Scientist: The target is the bacterial transcriptional activator HxlR: MEKIEKIEPNLCKIDDGLDTLTGKWKLPILLHIMKNGTMRFSDLTRAIPAITQKMLTKNLRELEEDDLISRFSYPTIPPKVEYSLTEHGKELELIIDALHEWGIKHREHIMKLFENKM

The starting design is a 68-residue minibinder: SNAKEIAKKLLKILDDLVESYEETGDLDKAKKGFKEGVEELSKEGHDIIAQLLKWVGNMFVEEVEKHQ

Backbone model:
């Protein structure tokens, strides 16, 4: 079910170009939660190897404060904490889908432009 | 519904970025116009959406820079 290929790591991979330190990790975090539906902290560290645990913690807190993700703590041993999109966060899916489709279309167009100049 | 209108606005800003570069060949000018569109979204309180827009626009800018 979780093959949300339209919001794939290609978008996450290019966040080093125009990002400021503030907020540059929020998009990759949201995209991975959207792709997989529900993720643990460790799942996110594996999906985004460049993020530090300090920055992941900070960004997850901020996303929760903005009502874009929900944090759920299971009373298991050891404790399990999971993150998923809120209803407000799910509104971002439509926007991200549109941006992803735009990116695919224009990547092909740009490659054709440079192909002709070879 | 509101998300659809926001998506149209984002796509317009991205289309303008590409058109500006294709018409002039001036990536710096195209980037300036794009940054203005991103800043407008942030002023409207759409900070996370503005970050999404920056990320996608950066994909185009980086692809152009590879071929300059």
């Amino acid at each position: 079910m979780e093959k949300i290929e339209k919001i794939e790591p290609n978008l996450c991979k290019i966040d080093d170009g125009l990002d400021t330190l503030t907020g540059k990790w929020k998009l990759p975090i949201l995209l991975h939660i959207m792709k997989n539906g529900t993720m643990r902290f460790s799942d996110l560290t594996r999906a985004i190897p460049a993020i530090t645990q300090k920055m992941l913690t900070k960004n997850l807190r901020e996303l929760e404060e903005d009502d874009l993700i929900s944090r759920f703590s299971y009373p298991t041993i050891p404790p399990k904490v999971e993150y998923s999109l809120t209803e407000h966060g799910k509104e971002l899916e439509l926007i991200i889908d549109a941006l992803h489709e735009w990116g695919i279309k224009h990547r092909e167009h740009i490659m054709k432009l440079f192909e002709n100049k070879m | 519904s509101n998300a659809k209108e926001i998506a149209k606005k984002l796509l317009k800003i991205l289309d303008d970025l590409v058109e500006s570069y294709e018409e002039t060949g001036d990536l710096d000018k195209a980037k300036k116009g794009f940054k203005e569109g991103v800043e407008e979204l942030s002023k409207e309180g759409h900070d996370i959406i503005a970050q999404l827009l920056k990320w996608v626009g950066n994909m185009f800018v980086e692809e152009v820079e590879k071929h300059q």

Where do they meet?

Colleague: The binder's first and third helices lie against a mostly helical surface, where the target's hydrophobic Leu27, Ile95, Leu99, Trp102, Ile110 and Phe114 are bordered by its charged Lys26 and Arg107. All structures and binding outcomes here are predicted, not measured.

Scientist: Does swapping the binder's leucine 11 to valine and isoleucine 48 to valine reduce affinity?

Colleague: No, predicted affinity stays about the same. Both side chains shrink. Val11 only grazes target Ala98 and Trp102, where leucine rests firmly, and Val48 keeps target Leu68 but loses Lys26 and Leu30. The starting design remains the current lead.

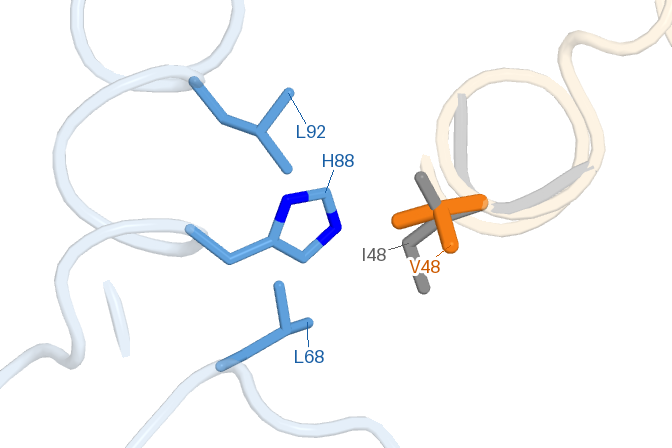
Isoleucine 48 to valine near target Leu68, His88 and Leu92, with the old binder overlaid on the new pose, the old side chain gray, the new orange and target residues blue. These views use one predicted model apiece and draw its polar contacts as dashes; a bond that most other predictions lack is treated as absent in the text.

Scientist: What's the likely effect of glutamine 51 to leucine with methionine 59 to valine?

Colleague: Likely no real change, so neither is kept. In the third helix, Gln51 brushes target Gly23, Lys26 and Leu27, while leucine settles against Gly23 in a shifted pose. Neither side chain at 59 holds a steady contact.

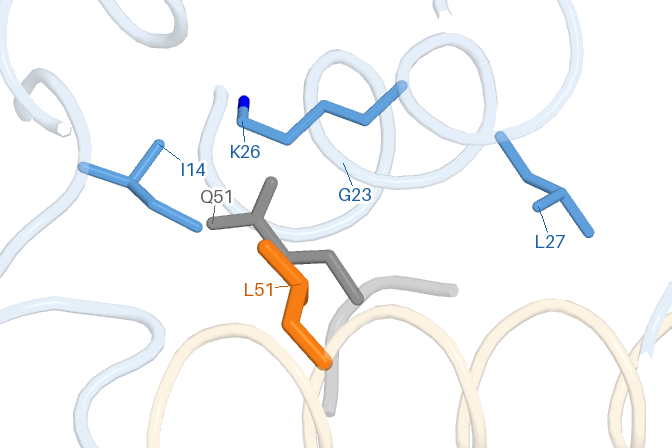
Glutamine 51 to leucine, with target Ile14, Gly23, Lys26 and Leu27.

Scientist: Do valine 56 to proline and asparagine 58 to leucine bring stronger binding than the current lead's?

Colleague: Yes, stronger binding is predicted, and both carry forward. Pro56 keeps valine's contacts with target Leu99 and Trp102 and adds Leu27. Asn58 hardly reaches target Ile14, whereas Leu58 lies against target Lys24. The binder also shifts, bringing its Lys54 onto target Gly23 and moving its Trp55 from target Cys12 to Pro28 and His100. Proline can bend a helix, which may explain the new fit.

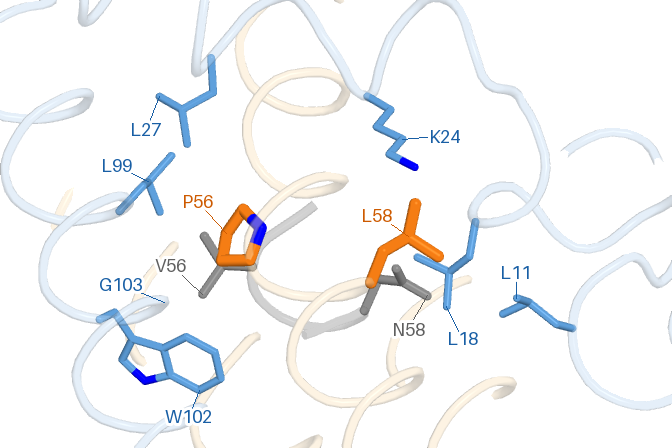
Valine 56 to proline and asparagine 58 to leucine, with target Lys24, Leu27, Leu99 and Trp102.

Scientist: Say what phenylalanine 60 to tyrosine and histidine 67 to tyrosine do to the interaction.

Colleague: They tighten the modelled interaction, making this mutant the current lead. Tyr60 sits on target Trp102 and Ile110, as phenylalanine does. Near the third helix's end, Tyr67 keeps histidine's contact with target Phe114 and adds Ile110. Its larger ring may cover that hydrophobic patch better, though either swap could be responsible.

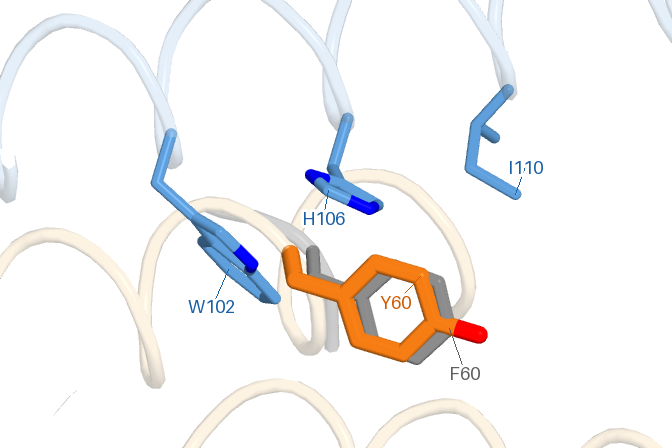
Phenylalanine 60 to tyrosine, with target Trp102, His106 and Ile110.

Scientist: Would alanine 3 to arginine with glutamate 22 to isoleucine disrupt binding?

Colleague: Yes, predicted binding is badly disrupted. At opposite ends of the first helix, Ala3 touches target Leu94 and Glu22 skims target His109. The mutant has no reliable placement, and those modest contacts don't explain so large a loss.

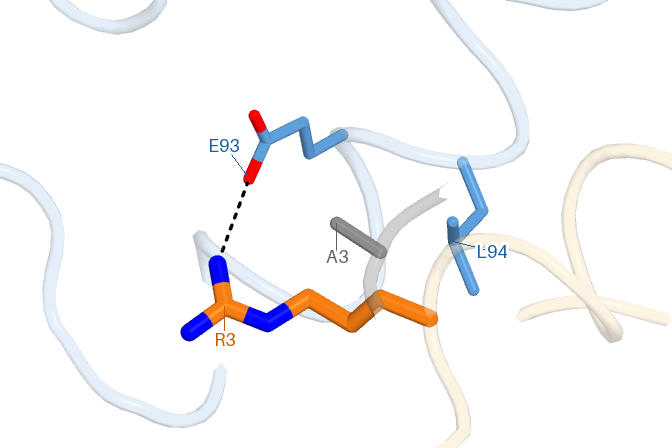
Alanine 3 to arginine, with target Glu93 and Leu94.

Scientist: Do leucine 14 to tyrosine and tryptophan 55 to glutamine lower affinity?

Colleague: Yes, computed affinity falls sharply, leaving no dependable pose. In the current lead, Leu14 meets target Trp102, and Trp55 spans target Lys24, Leu27, Pro28, His100, Gly103 and Ile104. A smaller, polar glutamine probably cannot replace that broad ring, although the tyrosine may also fit poorly.

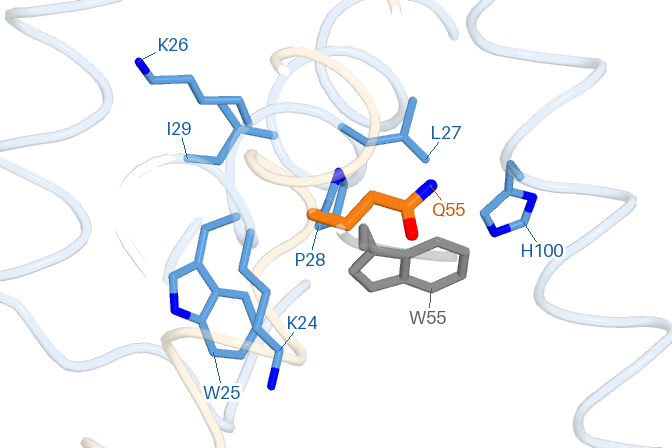
Tryptophan 55 to glutamine, overlaid on the earlier pose, with target Lys24, Leu27, Pro28 and His100.

Scientist: What should I expect from glutamine 51 to tryptophan and glutamate 62 to aspartate?

Colleague: Likely a large loss in binding. Trp51 touches target Lys26 and Leu63 but lacks the hydrogen bond that Gln51 now makes to Lys26. Glu62 forms a salt bridge with target Lys24, while Asp62 merely grazes target Asn10. Aspartate keeps the charge but may be too short, and losing both polar links plausibly outweighs the added packing.

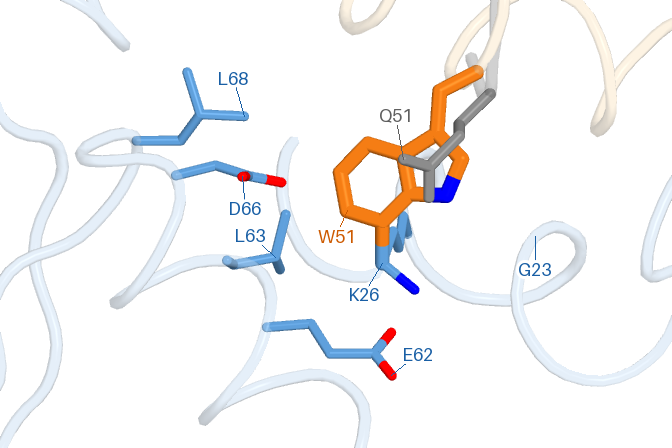
Glutamine 51 to tryptophan, with target Gly23, Lys26, Leu63 and Leu68.

Scientist: Does leucine 10 to arginine strengthen binding?

Colleague: No, predicted binding weakens greatly, and the pose becomes uncertain. Leu10, in the first helix, rests against target Leu99. Arginine probably pushes a charge into a hydrophobic contact with nothing to balance it.

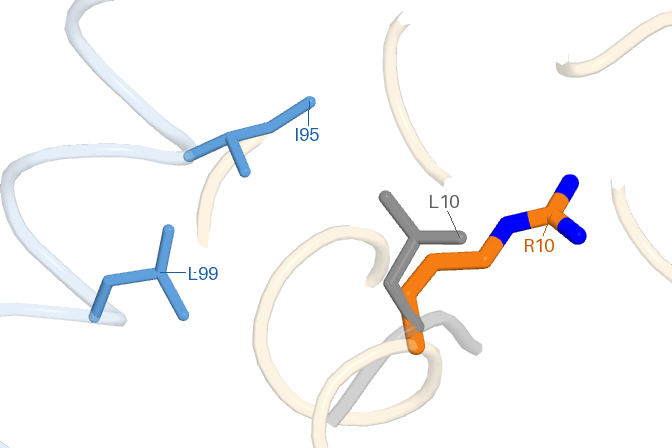
Leucine 10 to arginine, with target Ile95 and Leu99.

Scientist: Tell me what tyrosine 67 to methionine does to the interaction.

Colleague: It loosens the modelled interaction. Methionine keeps target Phe114 but trades Ile110 for Met111. A flat, rigid ring seems to suit this patch better than a flexible chain, so tyrosine stays.

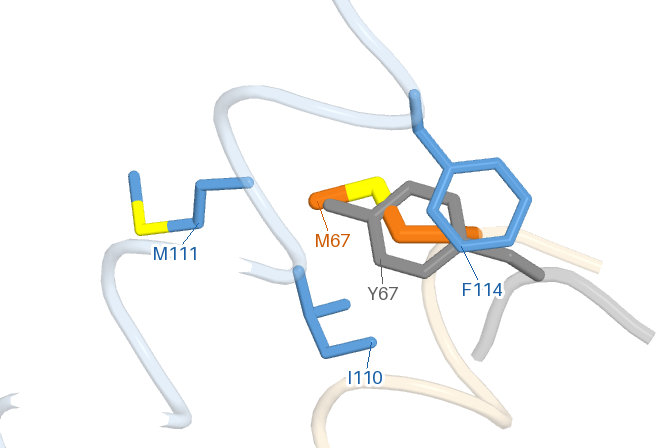
Tyrosine 67 to methionine, with target Ile110, Met111 and Phe114.

Scientist: Would reverting proline 56 to valine disrupt binding?

Colleague: Yes, binding is predicted to suffer. Valine still meets target Leu99 and Trp102 but loses Leu27. The binder's Gln51 and Leu52 also release target Lys26, hydrogen bond included, and new first-helix contacts apparently don't compensate. This isolates a benefit of proline, perhaps in how it seats the third helix.

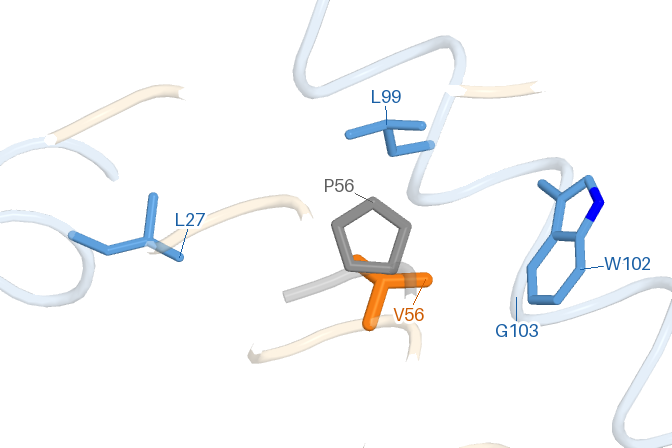
Proline 56 to valine, with target Leu27, Leu99, Trp102 and Gly103.

Scientist: Does valine 64 to leucine reduce affinity?

Colleague: No, it raises predicted affinity, and this mutant becomes the current lead. Both side chains touch target Ile110, so the contacts don't explain the gain. Leucine favors helices more than valine does and may steady this end of the third helix.

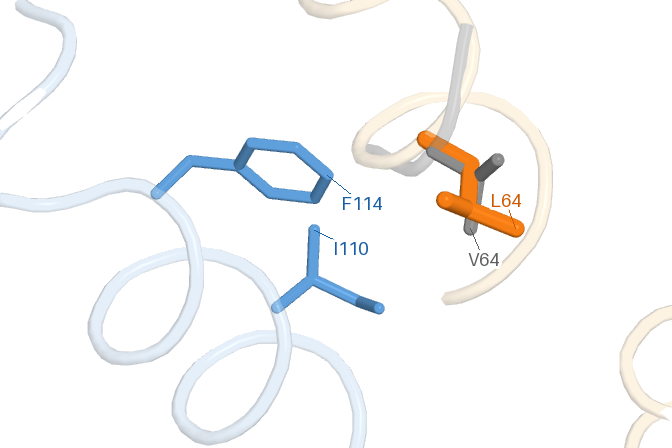
Valine 64 to leucine, with target Ile110 and Phe114.

Scientist: What's the likely effect of glutamate 62 to phenylalanine and glutamate 65 to leucine?

Colleague: Likely a severe loss in binding, with no trustworthy pose. Phenylalanine cannot reproduce Glu62's salt bridge to target Lys24. Glu65 has no lasting target contact, but making both positions hydrophobic could also unsettle the binder's surface.

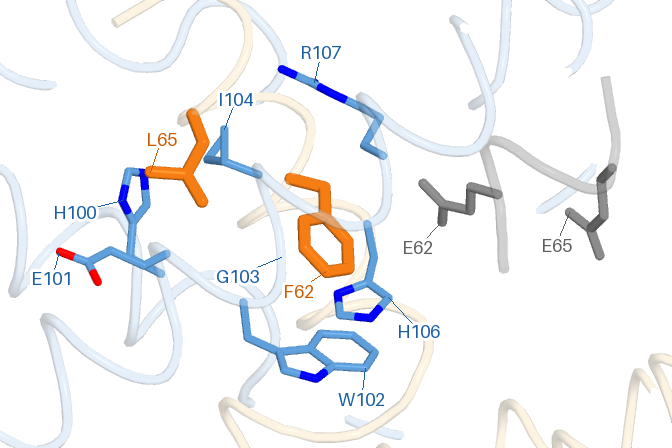
Glutamate 62 to phenylalanine and glutamate 65 to leucine, overlaid on the earlier pose, with target His100, Ile104 and Arg107.

Scientist: Do aspartate 15 to glycine and leucine 53 to phenylalanine improve on the current lead?

Colleague: No, computed binding is far weaker, and the binder cannot be placed reliably. Asp15 hydrogen-bonds to target Trp102, and Leu53 leans on target Leu99. Glycine removes the bonding side chain and may loosen the first helix, while phenylalanine may crowd the interface.

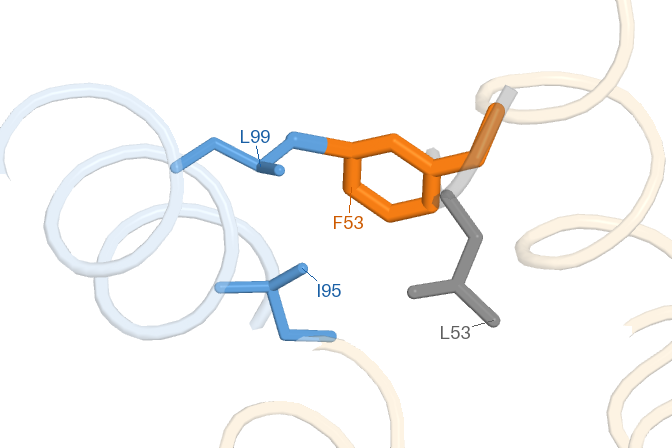
Leucine 53 to phenylalanine, with target Ile95 and Leu99.

Scientist: What do lysine 54 to leucine and lysine 66 to glutamate do to the interaction?

Colleague: They are predicted to loosen it. Leu54 keeps lysine's contact with target Gly23 and adds Leu21 and Lys24, while neither residue at 66 steadily engages the target. However, the binder's Trp55, Pro56 and Met59 lose target Ile104, Leu99 and Gly103, respectively. Extra contact at the edge may cost packing in the center.

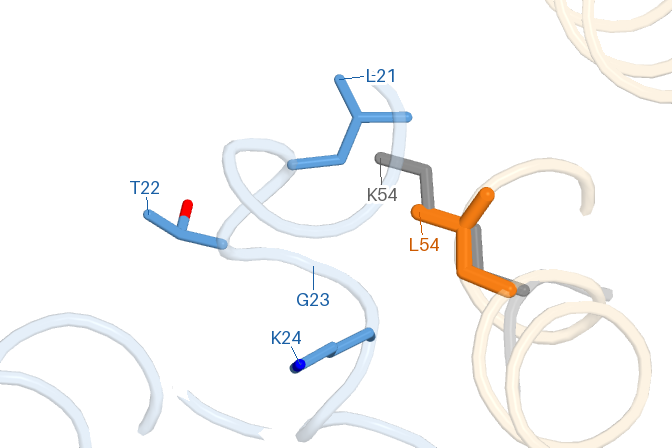
Lysine 54 to leucine, with target Leu21, Thr22, Gly23 and Lys24.

Scientist: Would glutamate 62 to leucine with tyrosine 67 to phenylalanine disrupt binding?

Colleague: Yes, heavy disruption is predicted, without a convincing pose. Tyr67 lies on target Ile110 and Phe114, and phenylalanine preserves its ring. Losing Glu62's salt bridge to target Lys24 therefore seems the likelier cause, especially as the aspartate and phenylalanine mutants at 62 also fare badly. Each carries a second swap, though.

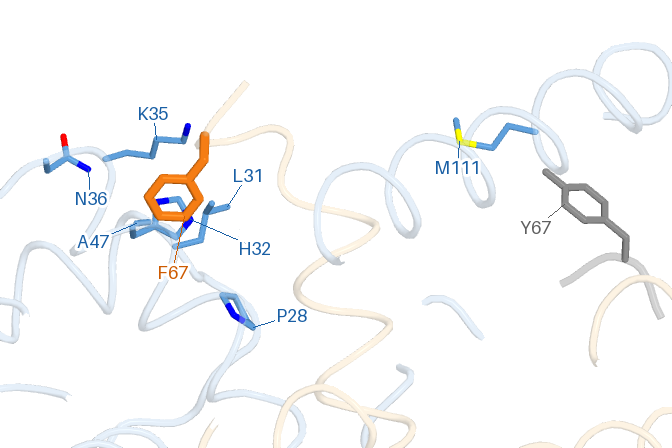
Tyrosine 67 to phenylalanine, overlaid on the earlier pose, with target Pro28, Leu31, His32 and Met111.

Scientist: Do lysine 35 to tryptophan and tyrosine 60 to valine reduce affinity?

Colleague: Yes, expected affinity drops steeply. Position 35, in the second helix, makes no stable target contact either way. Val60 keeps target Trp102 but exchanges Ile110 for His106. The binder's Trp55 also loses target His100 and Ile104, and its Pro56 loses target Leu99. The ring at 60 may brace this whole stretch, although harm from Trp35 remains possible.

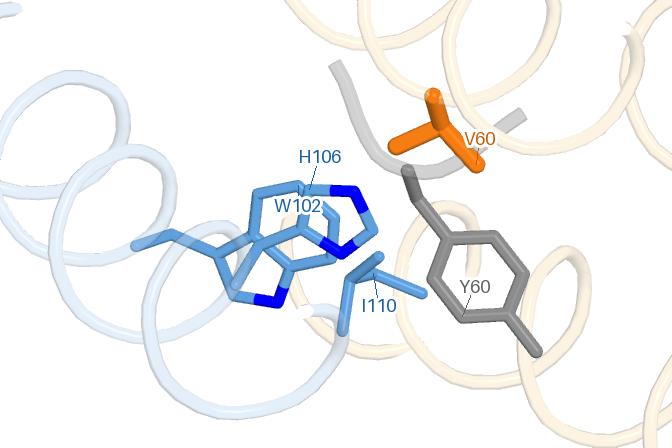
Tyrosine 60 to valine, with target Trp102, His106 and Ile110.

Scientist: What's likely to follow from leucine 11 to phenylalanine and leucine 64 to proline?

Colleague: Likely a major loss in binding, with the pose unresolved. Leu11 fits against target Ala98 and Trp102, and Leu64 against target Ile110. Phenylalanine may be too bulky, and a second proline may break the third helix, even though one suits position 56.

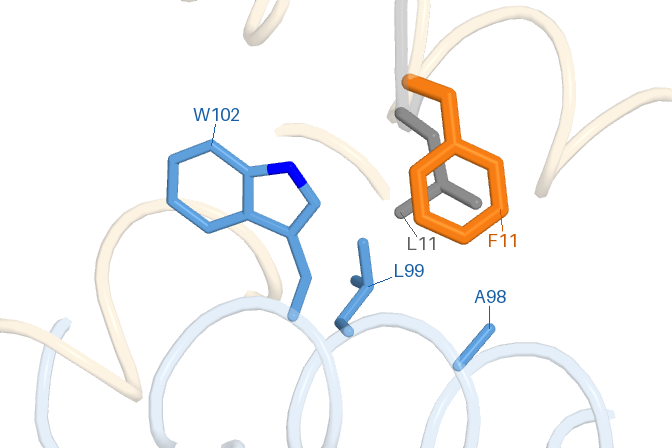
Leucine 11 to phenylalanine, overlaid on the earlier pose, with target Ala98, Leu99 and Trp102.

Scientist: Do leucine 11 to aspartate and tryptophan 55 to leucine bring stronger binding?

Colleague: No, modelled binding weakens drastically, and no credible pose emerges. Aspartate puts a charge where Leu11 meets target Ala98 and Trp102. Leucine is hydrophobic but probably too small to match Trp55's reach across target Leu27, Pro28, His100, Gly103 and Ile104. Either swap could account for the loss.

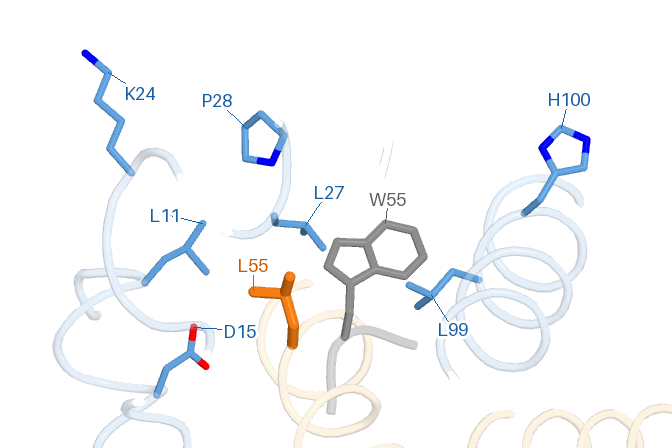
Tryptophan 55 to leucine, with target Lys24, Leu27, Pro28 and His100.

Scientist: Which design comes out best overall?

Colleague: The one carrying Pro56, Leu58, Tyr60, Leu64 and Tyr67. It is predicted to bind far better than the start, with a confidently modelled interface.

Its sequence is: SNAKEIAKKLLKILDDLVESYEETGDLDKAKKGFKEGVEELSKEGHDIIAQLLKWPGLMYVEELEKYQ

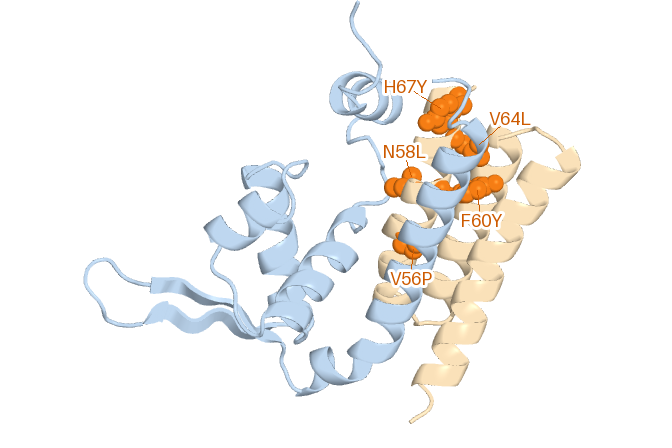
The final complex, with the target pale blue, the binder pale orange and side chains that differ from the start as orange spheres.

Scientist: So what does this target want from a binder?

Colleague: The predictions favor a hydrophobic face with polar links at its edges. On the first helix, that means aliphatic side chains at 10, 11 and 14 against target Ala98, Leu99 and Trp102, with the binder's Asp15 bonding to that tryptophan. On the third, they favor a broad tryptophan at 55, proline over valine at 56, and tyrosines at 60 and 67 with leucine at 64 around target Ile110. The binder's Gln51 and Glu62 supply polar partners for target Lys26 and Lys24.

Single swaps argue against arginine at 10 and methionine at 67. Paired swaps suggest, less firmly, avoiding smaller residues at 55 and 60, charge or bulk at 11, glycine at 15, proline at 64, and losing the salt bridge at 62.